# Designing a minibinder for a Butyricicoccus winged helix-turn-helix domain

Target, from a winged helix-turn-helix domain-containing protein of Butyricicoccus: MIYPFNKKLRSNPRVRLYAEDDRFFGPGTKDLLAGIRKTGSVQQACAQMDLSYSKGRHMIRHMEAALETTLVERTRGGAGGGSAALTPAGEYLLDQFAAYEQAIKRYAQQQLQQFFPIEEQEGEQT

Starting binder, 66 residues: DDNEEVDFDEFVKSEEGKRILEQYDMSEKELLEIVDEQKIKTFSQLMEFLEQWRADMKDEDLWWYI

Structure prediction before any mutation:
Amino acid sequence: MIYPFNKKLRSNPRVRLYAEDDRFFGPGTKDLLAGIRKTGSVQQACAQMDLSYSKGRHMIRHMEAALETTLVERTRGGAGGGSAALTPAGEYLLDQFAAYEQAIKRYAQQQLQQFFPIEEQEGEQT
Amino acid sequence: DDNEEVDFDEFVKSEEGKRILEQYDMSEKELLEIVDEQKIKTFSQLMEFLEQWRADMKDEDLWWYI
Repeated sequence: MIYPFNKKLRSNPRVRLYAEDDRFFGPGTKDLLAGIRKTGSVQQACAQMDLSYSKGRHMIRHMEAALETTLVERTRGGAGGGSAALTPAGEYLLDQFAAYEQAIKRYAQQQLQQFFPIEEQEGEQT
Repeated sequence: DDNEEVDFDEFVKSEEGKRILEQYDMSEKELLEIVDEQKIKTFSQLMEFLEQWRADMKDEDLWWYI
């Protein structure tokens, strides 16, 4: 059977991490930590991804409970407001996950041709 | 007066503060960070936030963010 479709395929897997049976980290939590590092603010990071501040706090609480580790450090700021930053553990998690995610996505794309050989199957059989 | 400014550092150690922290499963540190970040000054503002907090805890679809 020649490749039966008129469309080329792409793959875009979603990568997630578990601590034991607790799914605690994936693309959304990655974006939240990246936003906190970029803006210095949990509120601004949440706003950038259309996430309520309260939901963002619950996500941080869940990640930190799952790893039993502080990932986000806050400094109270009084009238000017406080600031937020990633701890060394938070930086490690974000950077390593981003690299891991990219490696997985690259491998998935490389393997796609083996299972859906779009260009090599077309025209080989006549 | 629910519209008067509250000293939240004192509040979290009061009997009412301890009751609210237990009711909403929140630590002293967490409440103090929240009131600073959200610029909450009054008890009325705090209670409004806590209703949103409780509503968001019931959102079982948080996994789509993970």

The target site combines helix residues (Q43, Y53, K55, R57, H58, R61), strand residues (R23, F25, R74) and loops (S41, R76, G82). Every structure and effect described here is computed, and none has been confirmed by experiment.

## Helix 3 and the binder's C-terminus

What does E33→F/I34→L do in helix 3? Predicted affinity falls sharply. E33 forms salt bridges with target R57 and R74, and I34 rests against target Y53 and R57. The variant has no reliable pose. Phenylalanine cannot pair with arginine's charge, a plausible cost, though either edit could be responsible.

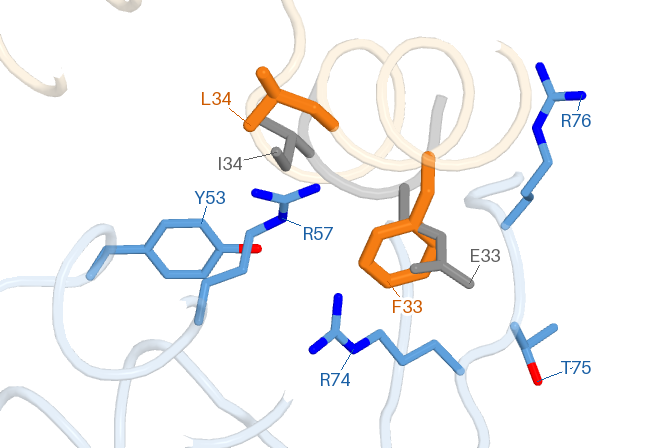
E33→F/I34→L near target Y53, R57 and R74, with old side chains gray, new ones orange and target residues blue. Each close-up shows one of several predicted models, with close polar atoms joined by dashes; the description keeps to bonds found in a majority of the models.

What about E30→Q/I66→V, in helix 3 and at the C-terminus? The variant is predicted to bind worse, and its placement is uncertain. Glutamine lacks the charge that pairs E30 with target R61, while the shorter valine may fit less well where I66 meets target R23, F24 and F25.

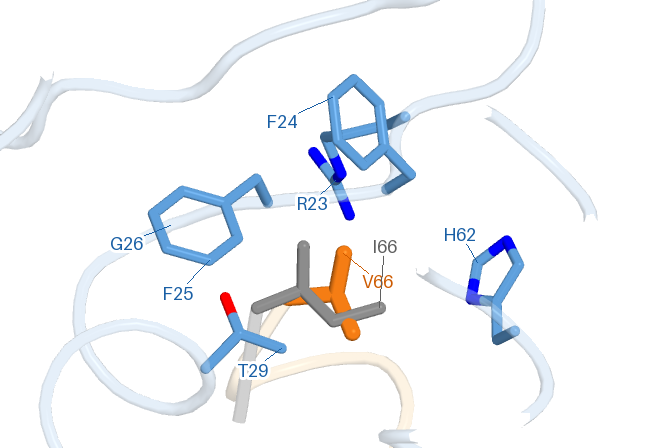
I66→V near target R23, F24 and F25.

How does I34→S/Q38→L fare in helix 3? Predicted affinity rises, and this becomes the running best. S34 stays against target Y53 and hydrogen-bonds to target R57, where isoleucine only packed. L38 gives up glutamine's hydrogen bond to target Q43 but lies against both Q43 and Y53. Polarity near the arginine and a nonpolar group near the ring may both help.

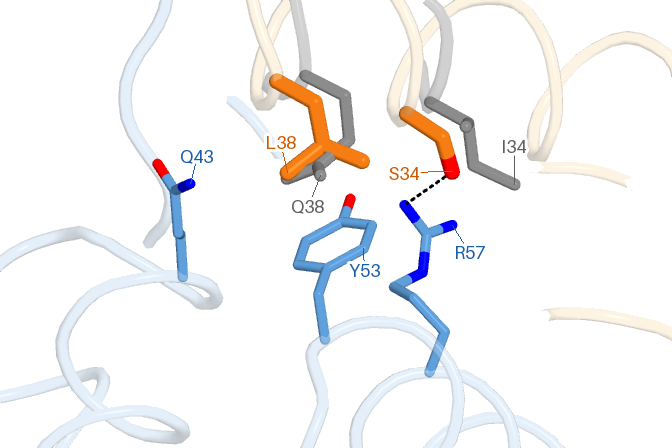
I34→S/Q38→L beside target Q43, Y53 and R57.

What follows from L38→F/Q52→M, in helices 3 and 4? The variant is predicted to bind much worse. F38 touches the same target Q43 and Y53 as leucine, and M52 loses glutamine's faint contact with target S54. Binder S34 loses its bond to target R57, and binder E37 stops packing on Y53, so the larger ring may disturb its neighbors.

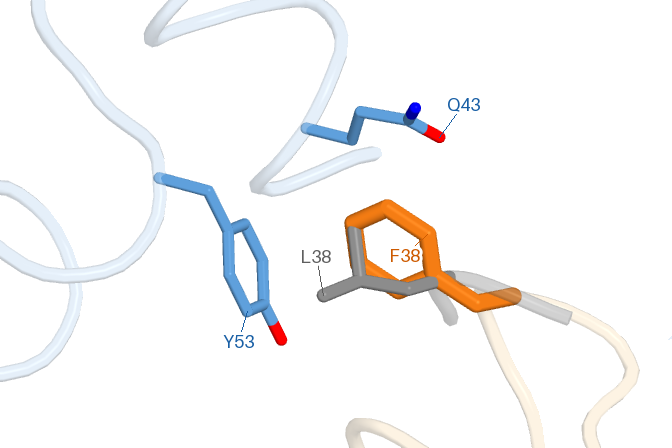
L38→F beside target Q43 and Y53.

## Helices 4 and 5 and the acids of helix 3

How does D56→Y/L62→E, in helices 4 and 5, compare? Predicted affinity falls. D56 hydrogen-bonds to target S52 and S54, whereas tyrosine only leans on target S52 and K55. E62 makes no lasting contact, where leucine grazed target K55 and M59. The lost hydrogen bonds are one likely cost.

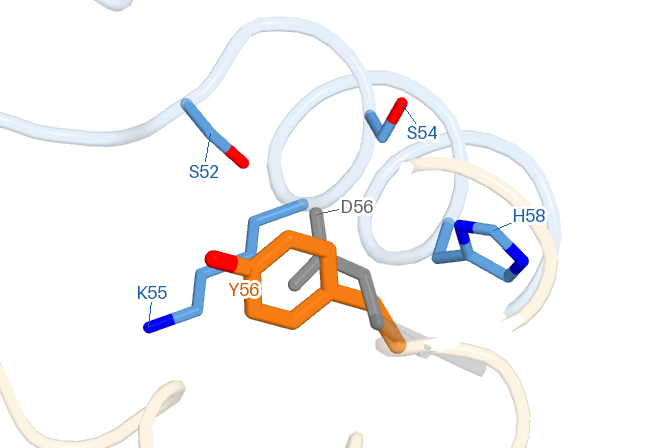
D56→Y near target S52, S54 and K55.

What happens with D36→H/E37→K in helix 3? Predicted affinity drops steeply, and no dependable pose emerges. Both original acids pair with target R74. E37 also hydrogen-bonds to target S41 and the backbone of V42 and Q43. Lysine cannot accept those bonds and would probably be repelled by the arginine.

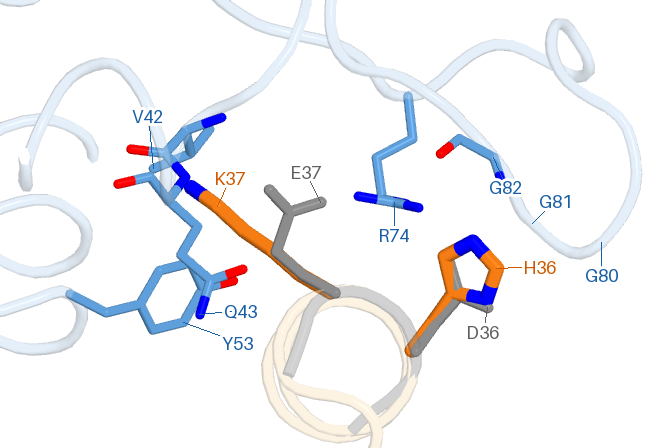
D36→H/E37→K laid onto the earlier design's pose, near target V42, Q43 and R74.

And E33→D/L62→Y, in helices 3 and 5? Predicted affinity is about the same, so the running best stands. D33 keeps glutamate's salt bridge to target R57 and its contact with R74, suggesting that a shorter acid can serve here. Y62 settles against target M59, which leucine only brushed, without a net gain.

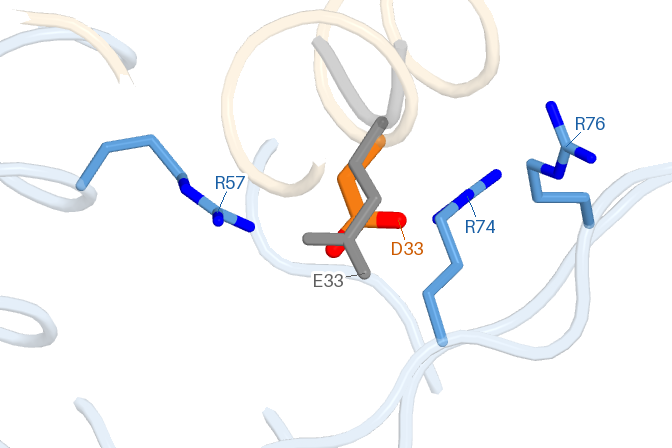
E33→D near target R57 and R74.

What comes of E30→K/E37→Q in helix 3? The variant is predicted to bind far worse and cannot be placed reliably. Lysine replaces the acid that pairs with target R61. Glutamine keeps E37's shape but lacks the charge for target R74. Both edits make the binder less acidic, which probably suits these arginines poorly.

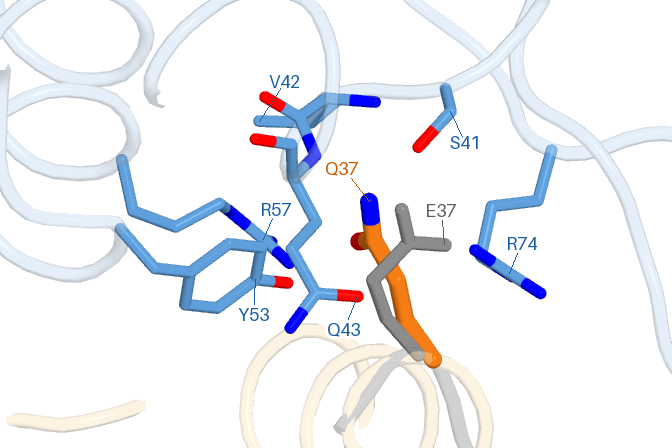
E37→Q laid onto the earlier design's pose, near target S41, Y53 and R74.

## The face toward target Y53 and H58

What does M57→A do in helix 4? It is predicted to bind better and joins the running best. Methionine presses on target H58, which alanine hardly reaches. Binder F49 gains contact with target S54, and binder D56 bonds to the backbone of target K55, although some contacts elsewhere disappear. The smaller side chain may let the helix seat more comfortably.

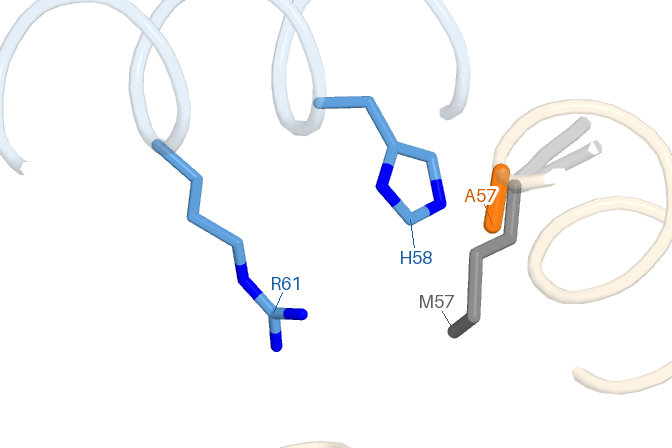
M57→A near target H58 and R61.

How about D9→N/F49→V, in helices 1 and 4? Predicted affinity falls a long way. D9 pairs with target R76 and F49 lies against target Y53 and S54, but neither replacement holds a contact. Asparagine lacks the charge and valine the reach, and either loss could matter.

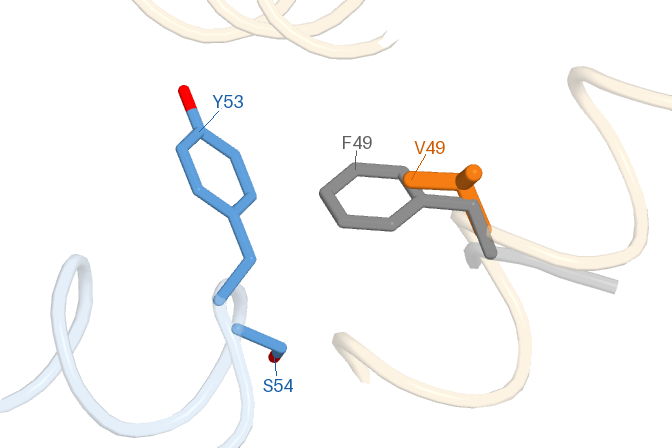
F49→V near target Y53 and S54.

## Around the target's arginines

What is the effect of E33→R/D36→S in helix 3? The variant is predicted to bind much worse. R33 puts a positive charge near target R57 and R74, where glutamate paired with R57. S36 reduces a salt bridge with R74 to a hydrogen bond. The binder shifts position, plausibly through repulsion.

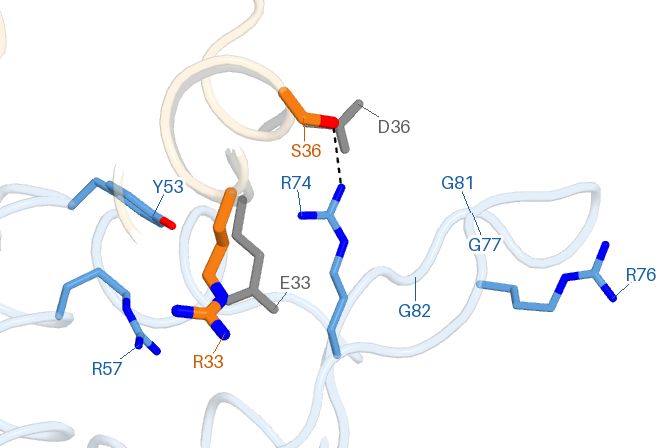
E33→R/D36→S near target R57, R74 and R76.

Where does D25→Y/S34→E, in a loop and helix 3, lead? Predicted affinity falls heavily. Y25 keeps a backbone hydrogen bond to target R61 but loses aspartate's salt bridge to it. Serine at 34 only packs on target Y53, while glutamate hydrogen-bonds to it and pairs with target R57 and R74. Binder E33 and E37 lose bonds, however, so the cost may lie in crowding, in the loop edit, or in both.

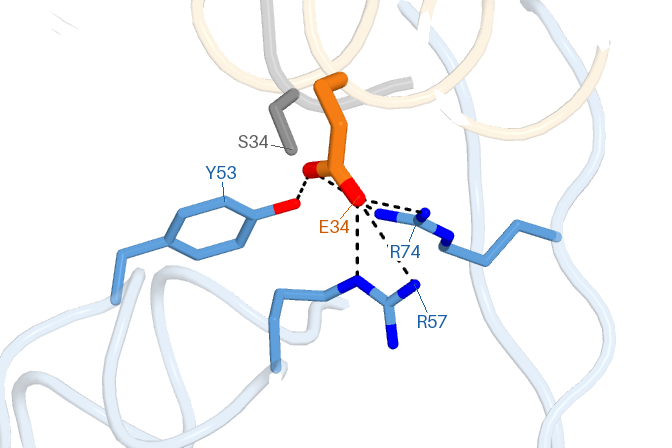
S34→E beside target Y53, R57 and R74.

What about S27→T/S34→D, in the same loop and helix? Predicted affinity rises, and both edits are carried forward. T27, like serine, only skims target R61. D34 adds a hydrogen bond to target Y53 and salt bridges to R57 and R74, making it the likelier contributor. Glutamate made the same contacts, so these alone do not explain the difference. Aspartate may fit better, but the accompanying edits also differ.

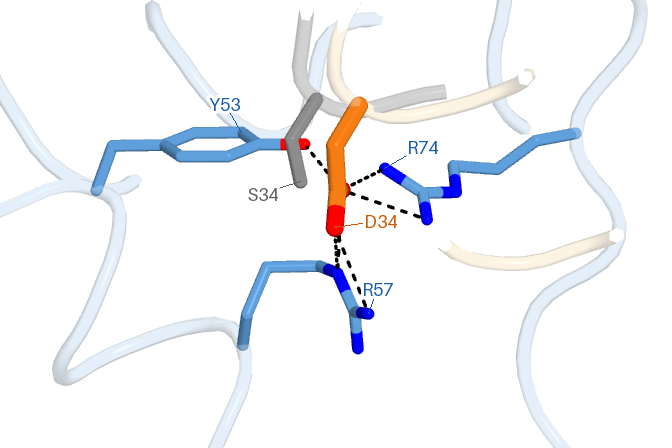
S34→D beside target Y53, R57 and R74.

How does D34→S/A57→Q fare, in helices 3 and 4? The variant is predicted to bind worse. S34 still hydrogen-bonds to target Y53 but loses both of aspartate's salt bridges. Q57 packs on target H58 as methionine did. The result fits a preference for aspartate at 34, a small residue at 57, or both.

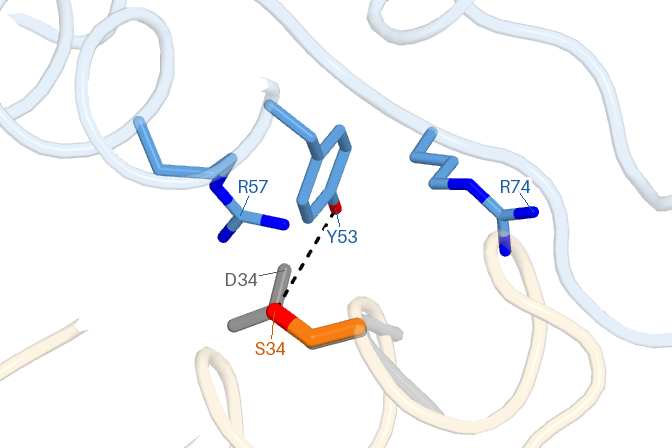
D34→S beside target Y53, R57 and R74.

What does L32→I/D34→Q bring to helix 3? Predicted affinity falls markedly. I32 touches target R76 just as leucine does. Q34 stays against target Y53 and R57 but loses aspartate's hydrogen bond and salt bridges. The missing charge is a likely cause, though isoleucine's branched side chain may also suit the helix less well.

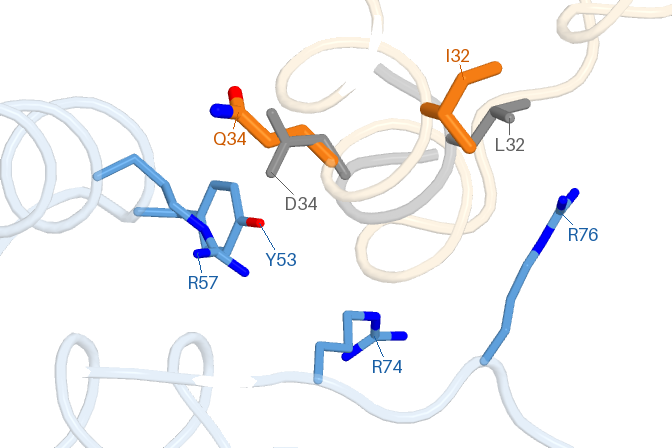
L32→I/D34→Q near target Y53, R57, R74 and R76.

## Helix 5 and target K55

What does D61→E do in helix 5? Predicted affinity is essentially unchanged, and the edit is not kept. Aspartate has no stable target contact, and the longer glutamate only grazes target K55, apparently too little to matter.

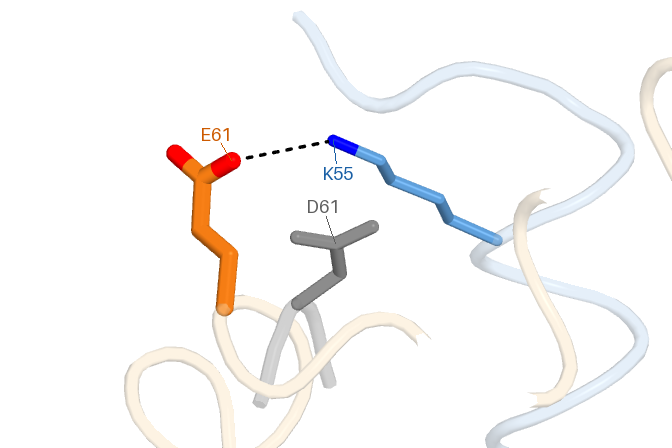
D61→E near target K55.

## What this target favors

The best design carries S27→T/I34→D/Q38→L/M57→A relative to the start. It has a confidently modelled interface and is predicted to bind far better.

Final sequence: DDNEEVDFDEFVKSEEGKRILEQYDMTEKELLEDVDELKIKTFSQLMEFLEQWRADAKDEDLWWYI

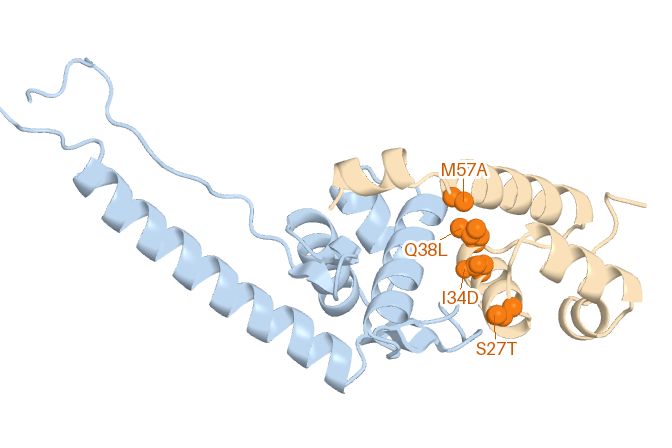
The final complex, with the target pale blue, the binder pale orange and side chains that differ from the start as orange spheres.

The predictions favor an acidic binder face. Binder D25 and E30 meet target R61, D9 meets R76, and E30, E33, D34 and E37 share R57 and R74. E37 also bonds to target S41 and the adjacent backbone, while binder D36 bonds to the backbone of target G77 and G82.

Around these charges, the predictions favor binder L38 and F49 against target Y53, a small residue at 57 near target H58, and D56 bonding to target S54. Binder W53 and Y65, never varied, and I66 supply further packing.

They disfavor neutralizing or reversing the interface acids, and possibly extra bulk at binder positions 38, 56 and 57. More contacts do not always raise predicted affinity. Because most edits come in pairs, these preferences are inferences, and M57→A is the only gain isolated to one edit.